# Tuning a nanobody against an EthD domain-containing protein

The target is an EthD domain-containing protein, or possibly one domain of it: MTVNATVLYPTEADATFDLDYYLKTHMPLVSKNWSKYGLKSWQVIQYQTAPDGSKPYNIGALLTWESADGLKNALAGEEAATVFGDVPNFSNKSPIFIAGDIVGTS

The starting binder is a 120-residue nanobody: QVQLVESGGGMVQPGGSLRLSCAASGFNFSKYLMSWVRRAPGKGPEWVSDIFYPVNLKWYADSVKGRFTISRDNAKNTLYLQMNSLKPEDTALYYCARYRYKNGEKYDHWGQGTQVTVSS

Predicted structure:
Amino acid sequence: MTVNATVLYPTEADATFDLDYYLKTHMPLVSKNWSKYGLKSWQVIQYQTAPDGSKPYNIGALLTWESADGLKNALAGEEAATVFGDVPNFSNKSPIFIAGDIVGTS
Amino acid sequence: QVQLVESGGGMVQPGGSLRLSCAASGFNFSKYLMSWVRRAPGKGPEWVSDIFYPVNLKWYADSVKGRFTISRDNAKNTLYLQMNSLKPEDTALYYCARYRYKNGEKYDHWGQGTQVTVSS
């Protein structure tokens, strides 16, 4: 069963985020380190303000994995320190990380 | 030096509840994905549930979804498994395990296990 991991970076007054570094350095680093665990693809989203005027998140990343085991092995593997250790190079805020089964596609 | 000590097992009737605990020491508990694995009589190990901190992700085997809840208290270095609506099929030795994936192996440390017996 394929799974999604979603990483969300909050919109806060003092939040900084280097999108160019994220796209050109961080996400390729993620692919390089985690493809062996079944990371298939990623999409990065720059969110708009919602119709109610709120914007709880600025940037999101949707990561598609071949299996939950692959995601767990990546999170518990040696490379996780490198991937998570890179976060200060593009964000001064800790992300929210959620995951789930992909239960439908078009 | 890594130690995992399970407790809370016992004998219950079908439909009953038990709460298992696993006391962890000798490592930075809060940094590790932790697991419950069980072994029924005459069977190999069967994965039950995982929990990953810091983002509090939880996974469950299909056979226990909706009945079992994994949790952890990082201040007390303790992993828990709340088991409700127990069935005879849940009878097993329940192990606490540290999930550290290396060289094709998922778990690098195991407790001694606590016995859960569900019978009428």
């Amino acid at each position: 069963m394929t799974v999604n991991a979603t990483v969300l970076y909050p919109t806060e007054a003092d939040a900084t985020f280097d999108l160019d570094y994220y796209l050109k350095t961080h996400m390729p680093l993620v692919s390089k380190n985690w493809s062996k665990y079944g990371l298939k693809s990623w999409q990065v989203i720059q969110y708009q303000t919602a119709p109610d005027g709120s914007k709880p998140y600025n940037i999101g990343a949707l990561l598609t994995w071949e299996s939950a085991d692959g995601l767990k092995n990546a999170l518990a593997g040696e490379e996780a320190a490198t991937v998570f250790g890179d976060v200060p190079n593009f964000s001064n805020k800790s992300p929210i990380f959620i995951a789930g089964d992909i239960v439908g596609t078009s | 030096q890594v130690q995992l000590v399970e407790s809370g097992g016992g004998m219950v009737q079908p439909g009953g509840s038990l709460r298992l605990s696993c006391a962890a020491s000798g490592f930075n508990f809060s940094k590790y994905l932790m697991s419950w694995v069980r072994r029924a009589p005459g069977k190999g190990p069967e994965w039950v549930s995982d929990i990953f901190y810091p983002v509090n992700l939880k996974w469950y085997a299909d056979s226990v979804k909706g009945r079992f809840t994994i949790s952890r208290d990082n201040a007390k270095n303790t992993l828990y498994l709340q088991m409700n609506s127990l069935k005879p099929e849940d009878t097993a030795l329940y192990y606490c395990a540290r999930y550290r994936y290396k060289n094709g192996e998922k778990y690098d440390h195991w407790g001694q296990g606590t016995q859960v017996t569900v019978s009428s």

All structures and binding effects here are computed predictions rather than laboratory measurements. Numbering runs sequentially along each chain, not by an antibody scheme.

The nanobody sits against a target helix and a nearby strand. On the helix, target K72 is surrounded by binder L33 (CDR1), D50 and W59 (CDR2), and Y99 (CDR3), with D50 forming a salt bridge to it. Y99 also touches target A76 and hydrogen-bonds to N73. Further along CDR3, Y101 meets target Y37, N73 and A76, while K106 pairs with target D69. In CDR2, F52 rests on target L75, and V55 and L57 cover the strand from target F97 to A99.

1. The first round combines D50→E and L57→F in CDR2. D50 pairs with target K72, and L57 lies along target F97, I98 and A99. For this variant, predicted affinity falls sharply relative to the starting design. No reliable bound arrangement emerges. Both replacements are larger and may crowd the interface, but their effects cannot be separated.

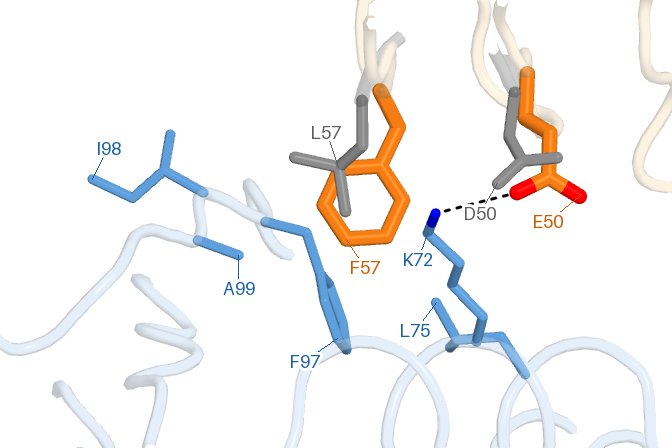
D50→E and L57→F are shown with old side chains in gray and new ones in orange, beside target K72, L75 and F97 to A99 in blue. Only one of the repeated predictions is pictured each time, with dashes for its possible hydrogen bonds; some don't hold up in repeat predictions, and the text doesn't count them.

2. D50→N removes the charge facing target K72, while Y101→F takes the hydroxyl off a ring that touches target Y37 and N73. Following these mutations, the nanobody is predicted to bind much more weakly. It cannot be placed with confidence. Loss of the salt bridge is a plausible cause, though the round does not isolate it.

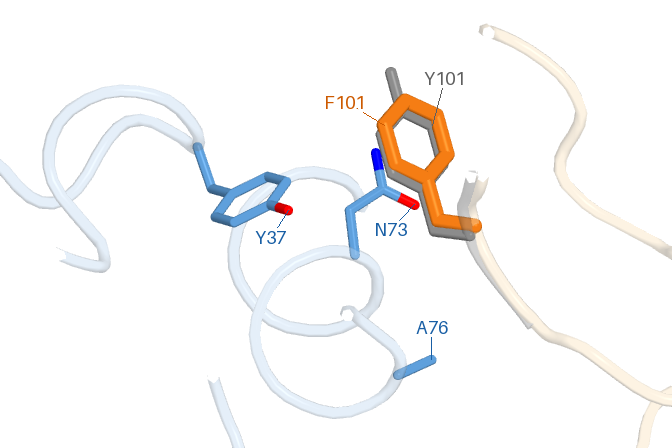
Y101→F is shown near target Y37, N73 and A76, with the variant overlaid on the earlier design's pose.

3. F52→Y adds a hydroxyl to the CDR2 ring resting on target L75. The predicted effect on affinity is beneficial, and the mutation is carried forward. Y52 still touches L75, and binder Y99 now packs against target N73. The hydroxyl has no evident partner, so the gain may reflect a subtle change in seating.

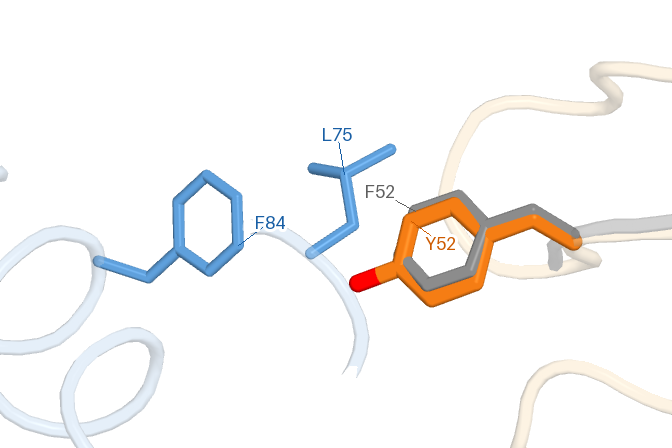
F52→Y is shown beside target L75 and F84.

4. Y52→F restores phenylalanine beside target L75, and Y99→F alters the ring that touches target K72, N73 and A76. Together, they are expected to lower affinity greatly compared with the best design so far. The binding geometry is uncertain. The pair undoes the previous gain and removes the hydroxyl that probably bonds to N73, so both may contribute.

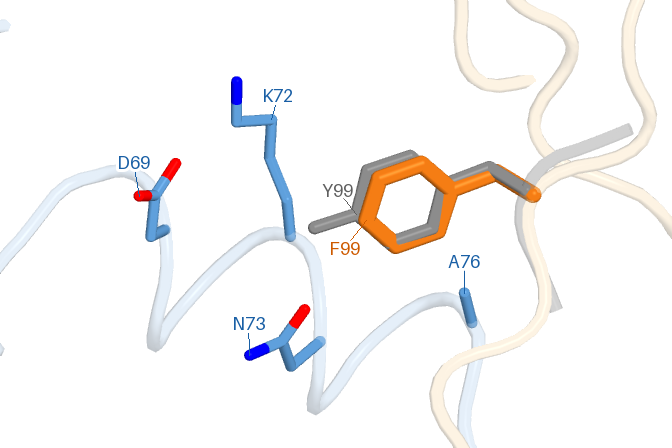
Y99→F is shown with target D69, K72, N73 and A76.

5. V55→W enlarges a small CDR2 side chain that touches target F97. In predicted binding, the variant is improved, and W55 joins Y52 in the best design so far. The tryptophan keeps the F97 contact and also reaches target F84. Its broad ring likely covers an aromatic patch that valine is too short to span.

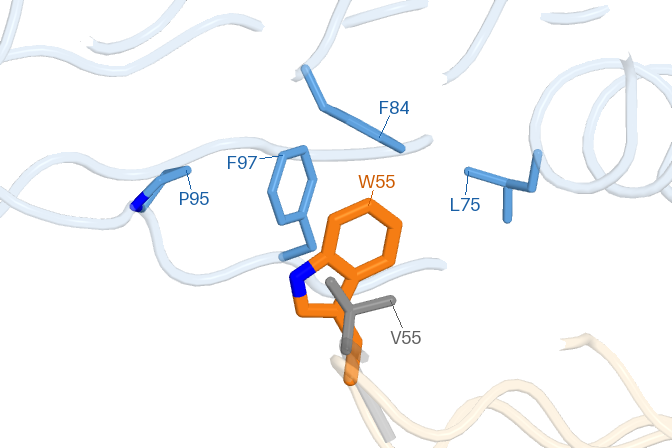
V55→W is shown among target L75, F84, P95 and F97.

6. Y99→F now comes alone, at the CDR3 tyrosine that lies against target K72, N73 and A76 and hydrogen-bonds to N73. With this variant, computed affinity decreases relative to the best design so far. F99 retains K72 and A76 but loses both the bond and the packing with N73. This suggests that the hydroxyl anchors the ring to the helix.

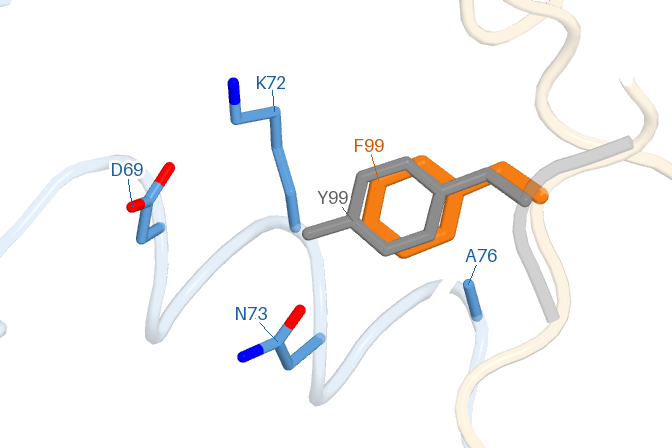
Y99→F is shown facing target D69, K72, N73 and A76.

7. Y101→V replaces the CDR3 residue that touches target Y37 and N73 and shares a backbone hydrogen bond with target A76. After this mutation, the nanobody is expected to bind more weakly. V101 keeps only the N73 contact. A short, branched side chain probably cannot reach Y37 and may shift the loop's backbone away from A76.

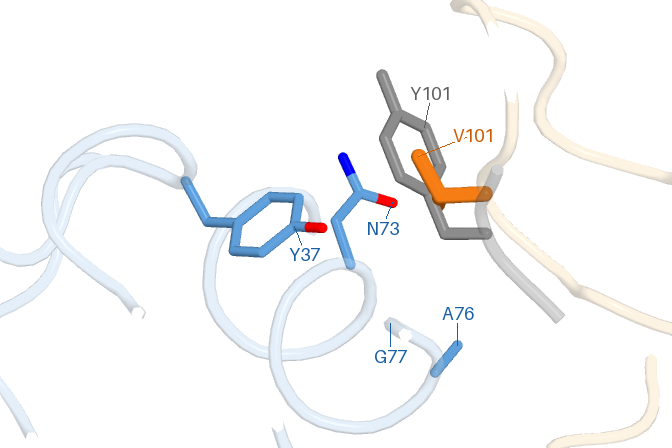
Y101→V is shown near target Y37, N73, A76 and G77.

8. Y99→K puts a flexible, positive side chain in place of the ring against target K72, N73 and A76. The predicted effect is severely detrimental. No dependable complex is obtained. Lysine gives up the flat packing surface and may also be repelled by target K72.

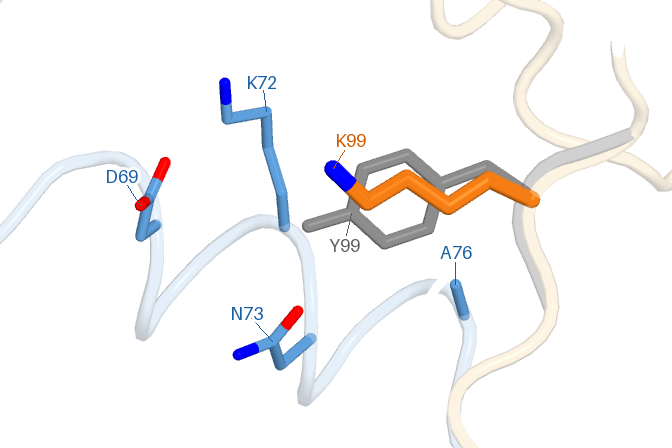
Y99→K is shown with target D69, K72, N73 and A76, with the variant superimposed on the earlier design's pose.

9. L57→H comes with K106→R. In the best design so far, L57 touches target I98 and A99, and K106 forms a salt bridge with target D69. Here is what the pair does: it lowers predicted affinity steeply. Yet H57 adds contact with target F97 and a hydrogen bond to the A99 backbone, while R106 keeps the salt bridge and packs against D69. These contacts do not explain the loss.

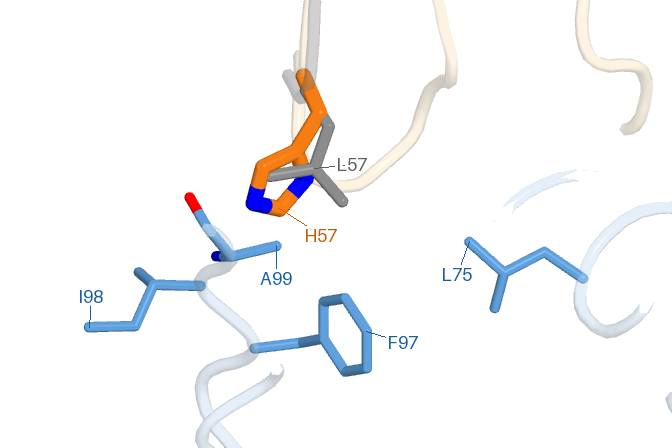
L57→H is shown beside target L75, F97, I98 and A99.

10. W55→F puts a smaller ring at the position touching target F84 and F97. Binding-wise, the variant is predicted to be about unchanged, and W55 stays. F55 reaches the same target residues, which suggests that a phenyl ring covers enough of this patch.

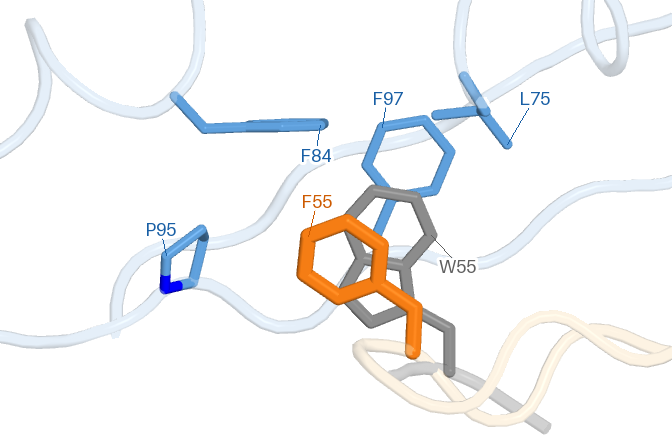
W55→F is shown among target L75, F84, P95 and F97.

11. R100→F and K106→Y exchange positive CDR3 residues for aromatic ones. R100 only grazes target A76 and E78, whereas K106 pairs with target D69. The variant's modelled affinity drops far below that of the best design so far. F100 rests on E78 and Y106 on target N73, but the D69 salt bridge disappears, as does binder D50's packing against target K72. The new packing probably cannot replace the lost charge pairing, although neither mutation is tested alone.

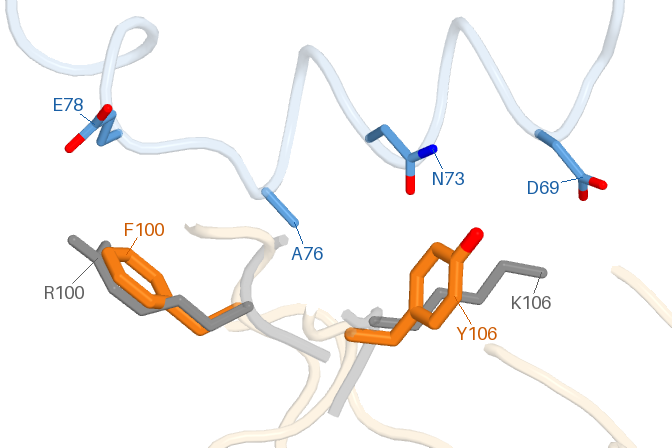
R100→F and K106→Y are shown with target D69, N73, A76 and E78.

12. Y99→L substitutes an aliphatic side chain for the tyrosine on target K72, N73 and A76. Following this mutation, predicted binding is much weaker. The nanobody has no trustworthy placement. Leucine has neither ring nor hydroxyl, so hydrophobicity alone seems insufficient here.

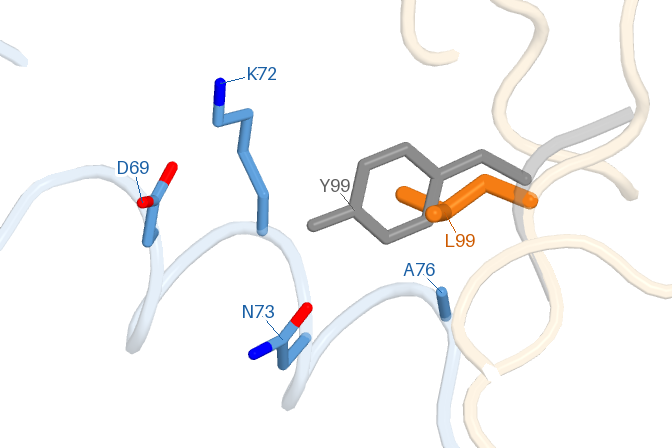
Y99→L is shown near target D69, K72, N73 and A76.

13. Y52→L removes the CDR2 ring that rests on target L75. The expected effect on affinity is strongly detrimental. L52 still touches L75, but binder Y99 loses the packing with target N73 that appeared in round 3. Tyrosine at 52 may therefore help to position other parts of the interface.

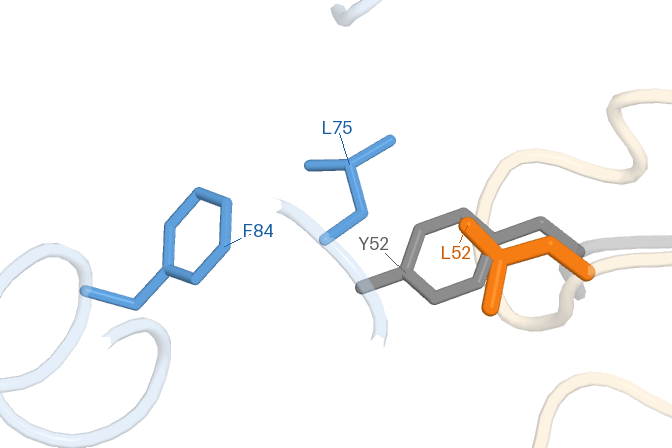
Y52→L is shown beside target L75 and F84.

14. Y99→L is paired with R100→A, changing both the tyrosine on target K72, N73 and A76 and the arginine that brushes target A76 and E78. The combination greatly lowers computed affinity. Its contacts cannot be assigned reliably. Y99→L behaves similarly alone, so it could account for the result without any contribution from R100→A.

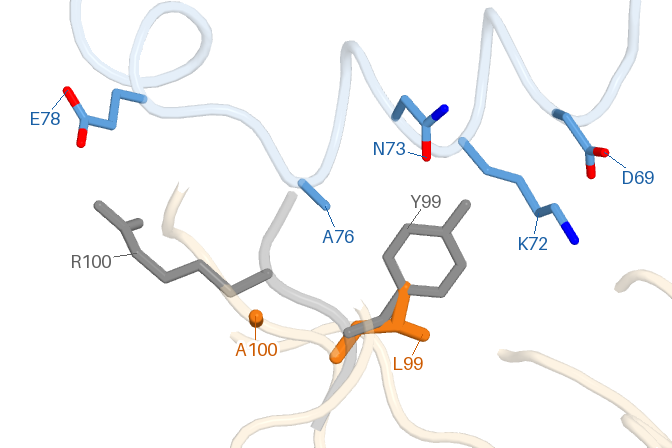
Y99→L and R100→A are shown with target D69, K72, N73, A76 and E78.

15. Y99→Q places a polar amide where tyrosine touches target K72 and A76 and bonds to N73. In terms of predicted binding, the variant is impaired. Q99 makes only glancing contact with A76 and no bond to N73. A polar group apparently needs the ring's reach and rigidity to be useful here.

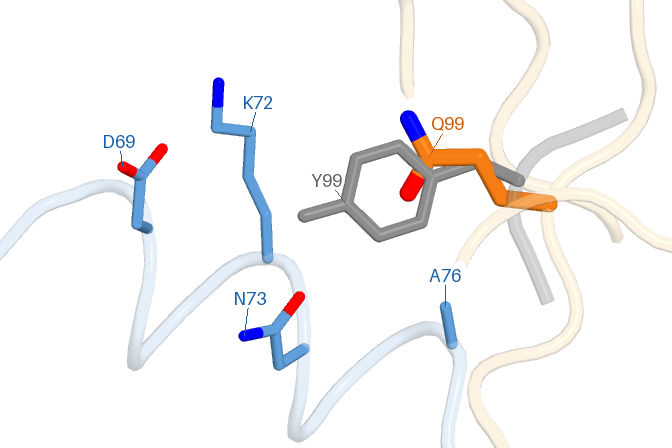
Y99→Q is shown facing target D69, K72, N73 and A76.

16. L33→M in CDR1 accompanies Y101→F in CDR3. L33 touches target K72, while Y101 touches target Y37 and N73 and bonds to the A76 backbone. For this variant, predicted affinity increases relative to the best design so far, and both mutations are kept. M33 extends across K72, L75 and A76 of the target, and F101 preserves the tyrosine's contacts. Binder W55 gains contact with target I96 and a hydrogen bond to the P95 backbone, while L57 no longer packs against target A99, nor Y99 against N73. Methionine's longer reach may improve the fit, but the credit belongs to the pair.

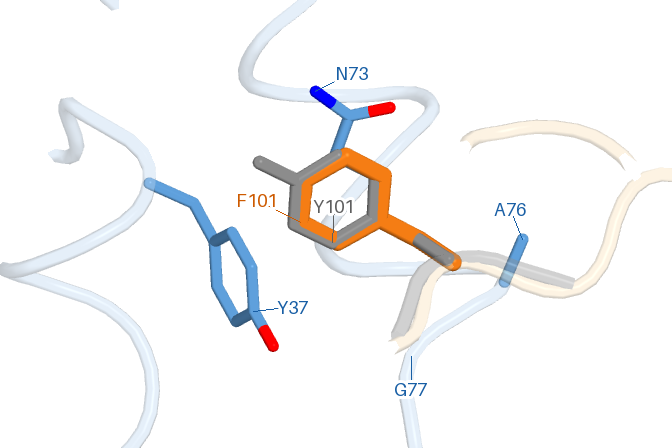
Y101→F is shown near target Y37, N73, A76 and G77.

17. W55→Y is combined with F101→H. W55 touches target F84, I96 and F97 and bonds to P95, while F101 touches target Y37 and N73 and bonds to A76. Following these mutations, the nanobody is predicted to bind far more weakly. Y55 retains only F84 and F97, H101 retains only N73, and binder M33 loses target A76. A new salt bridge from binder R100 to target E78 apparently cannot offset these losses.

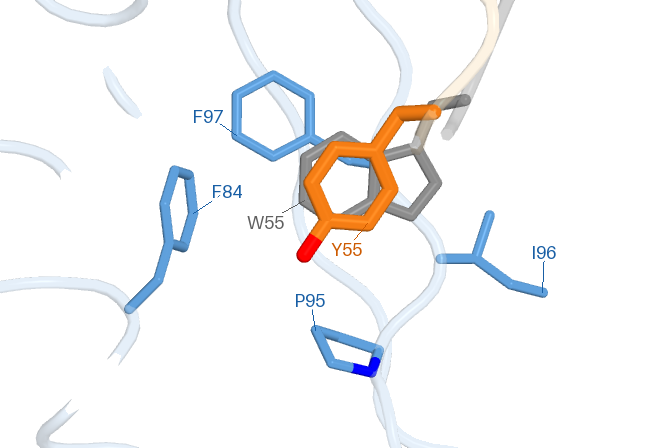
W55→Y is shown among target F84, P95, I96 and F97.

The best design overall comes from round 16. It carries L33→M, F52→Y, V55→W and Y101→F, and is predicted to bind far more strongly than the start.

Its sequence is: QVQLVESGGGMVQPGGSLRLSCAASGFNFSKYMMSWVRRAPGKGPEWVSDIYYPWNLKWYADSVKGRFTISRDNAKNTLYLQMNSLKPEDTALYYCARYRFKNGEKYDHWGQGTQVTVSS

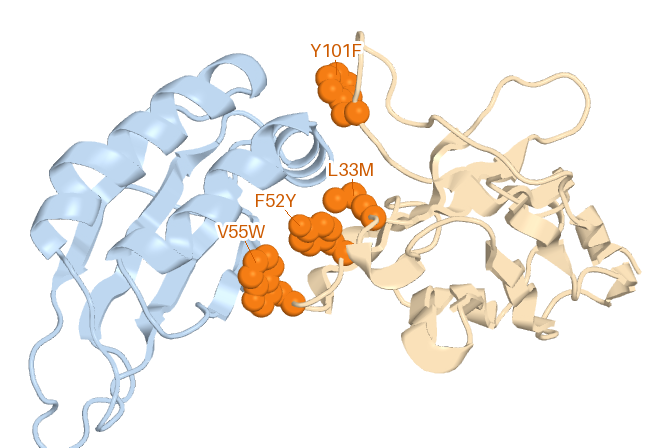
The final complex is shown with the target in pale blue, the binder in pale orange and the side chains that differ from the start as orange spheres.

On the target helix, the predictions favor tyrosine at binder position 99, where it lies against target K72 and A76 and hydrogen-bonds to N73. They also favor tyrosine at 52, against target L75, and phenylalanine or tyrosine at 101, reaching target Y37. Methionine at 33 does well in combination with F101. The best design keeps binder D50 and W59 around target K72, and K106 opposite target D69. The evidence for these is thinner, since D50 and K106 change only alongside other mutations and W59 is never varied.

On the strand side, the predictions favor an aromatic residue at binder position 55 to span target F84 and F97. Tryptophan and phenylalanine fare about equally where compared, though only tryptophan's side chain can donate a hydrogen bond to the P95 backbone. Leucine remains the supported choice at 57, whose replacements appear only in unfavorable pairs.

The changes to avoid, by these predictions, are replacing binder Y99, trading the rings at 52 or 101 for aliphatic side chains and, more tentatively, disturbing the salt bridges to target K72 and D69.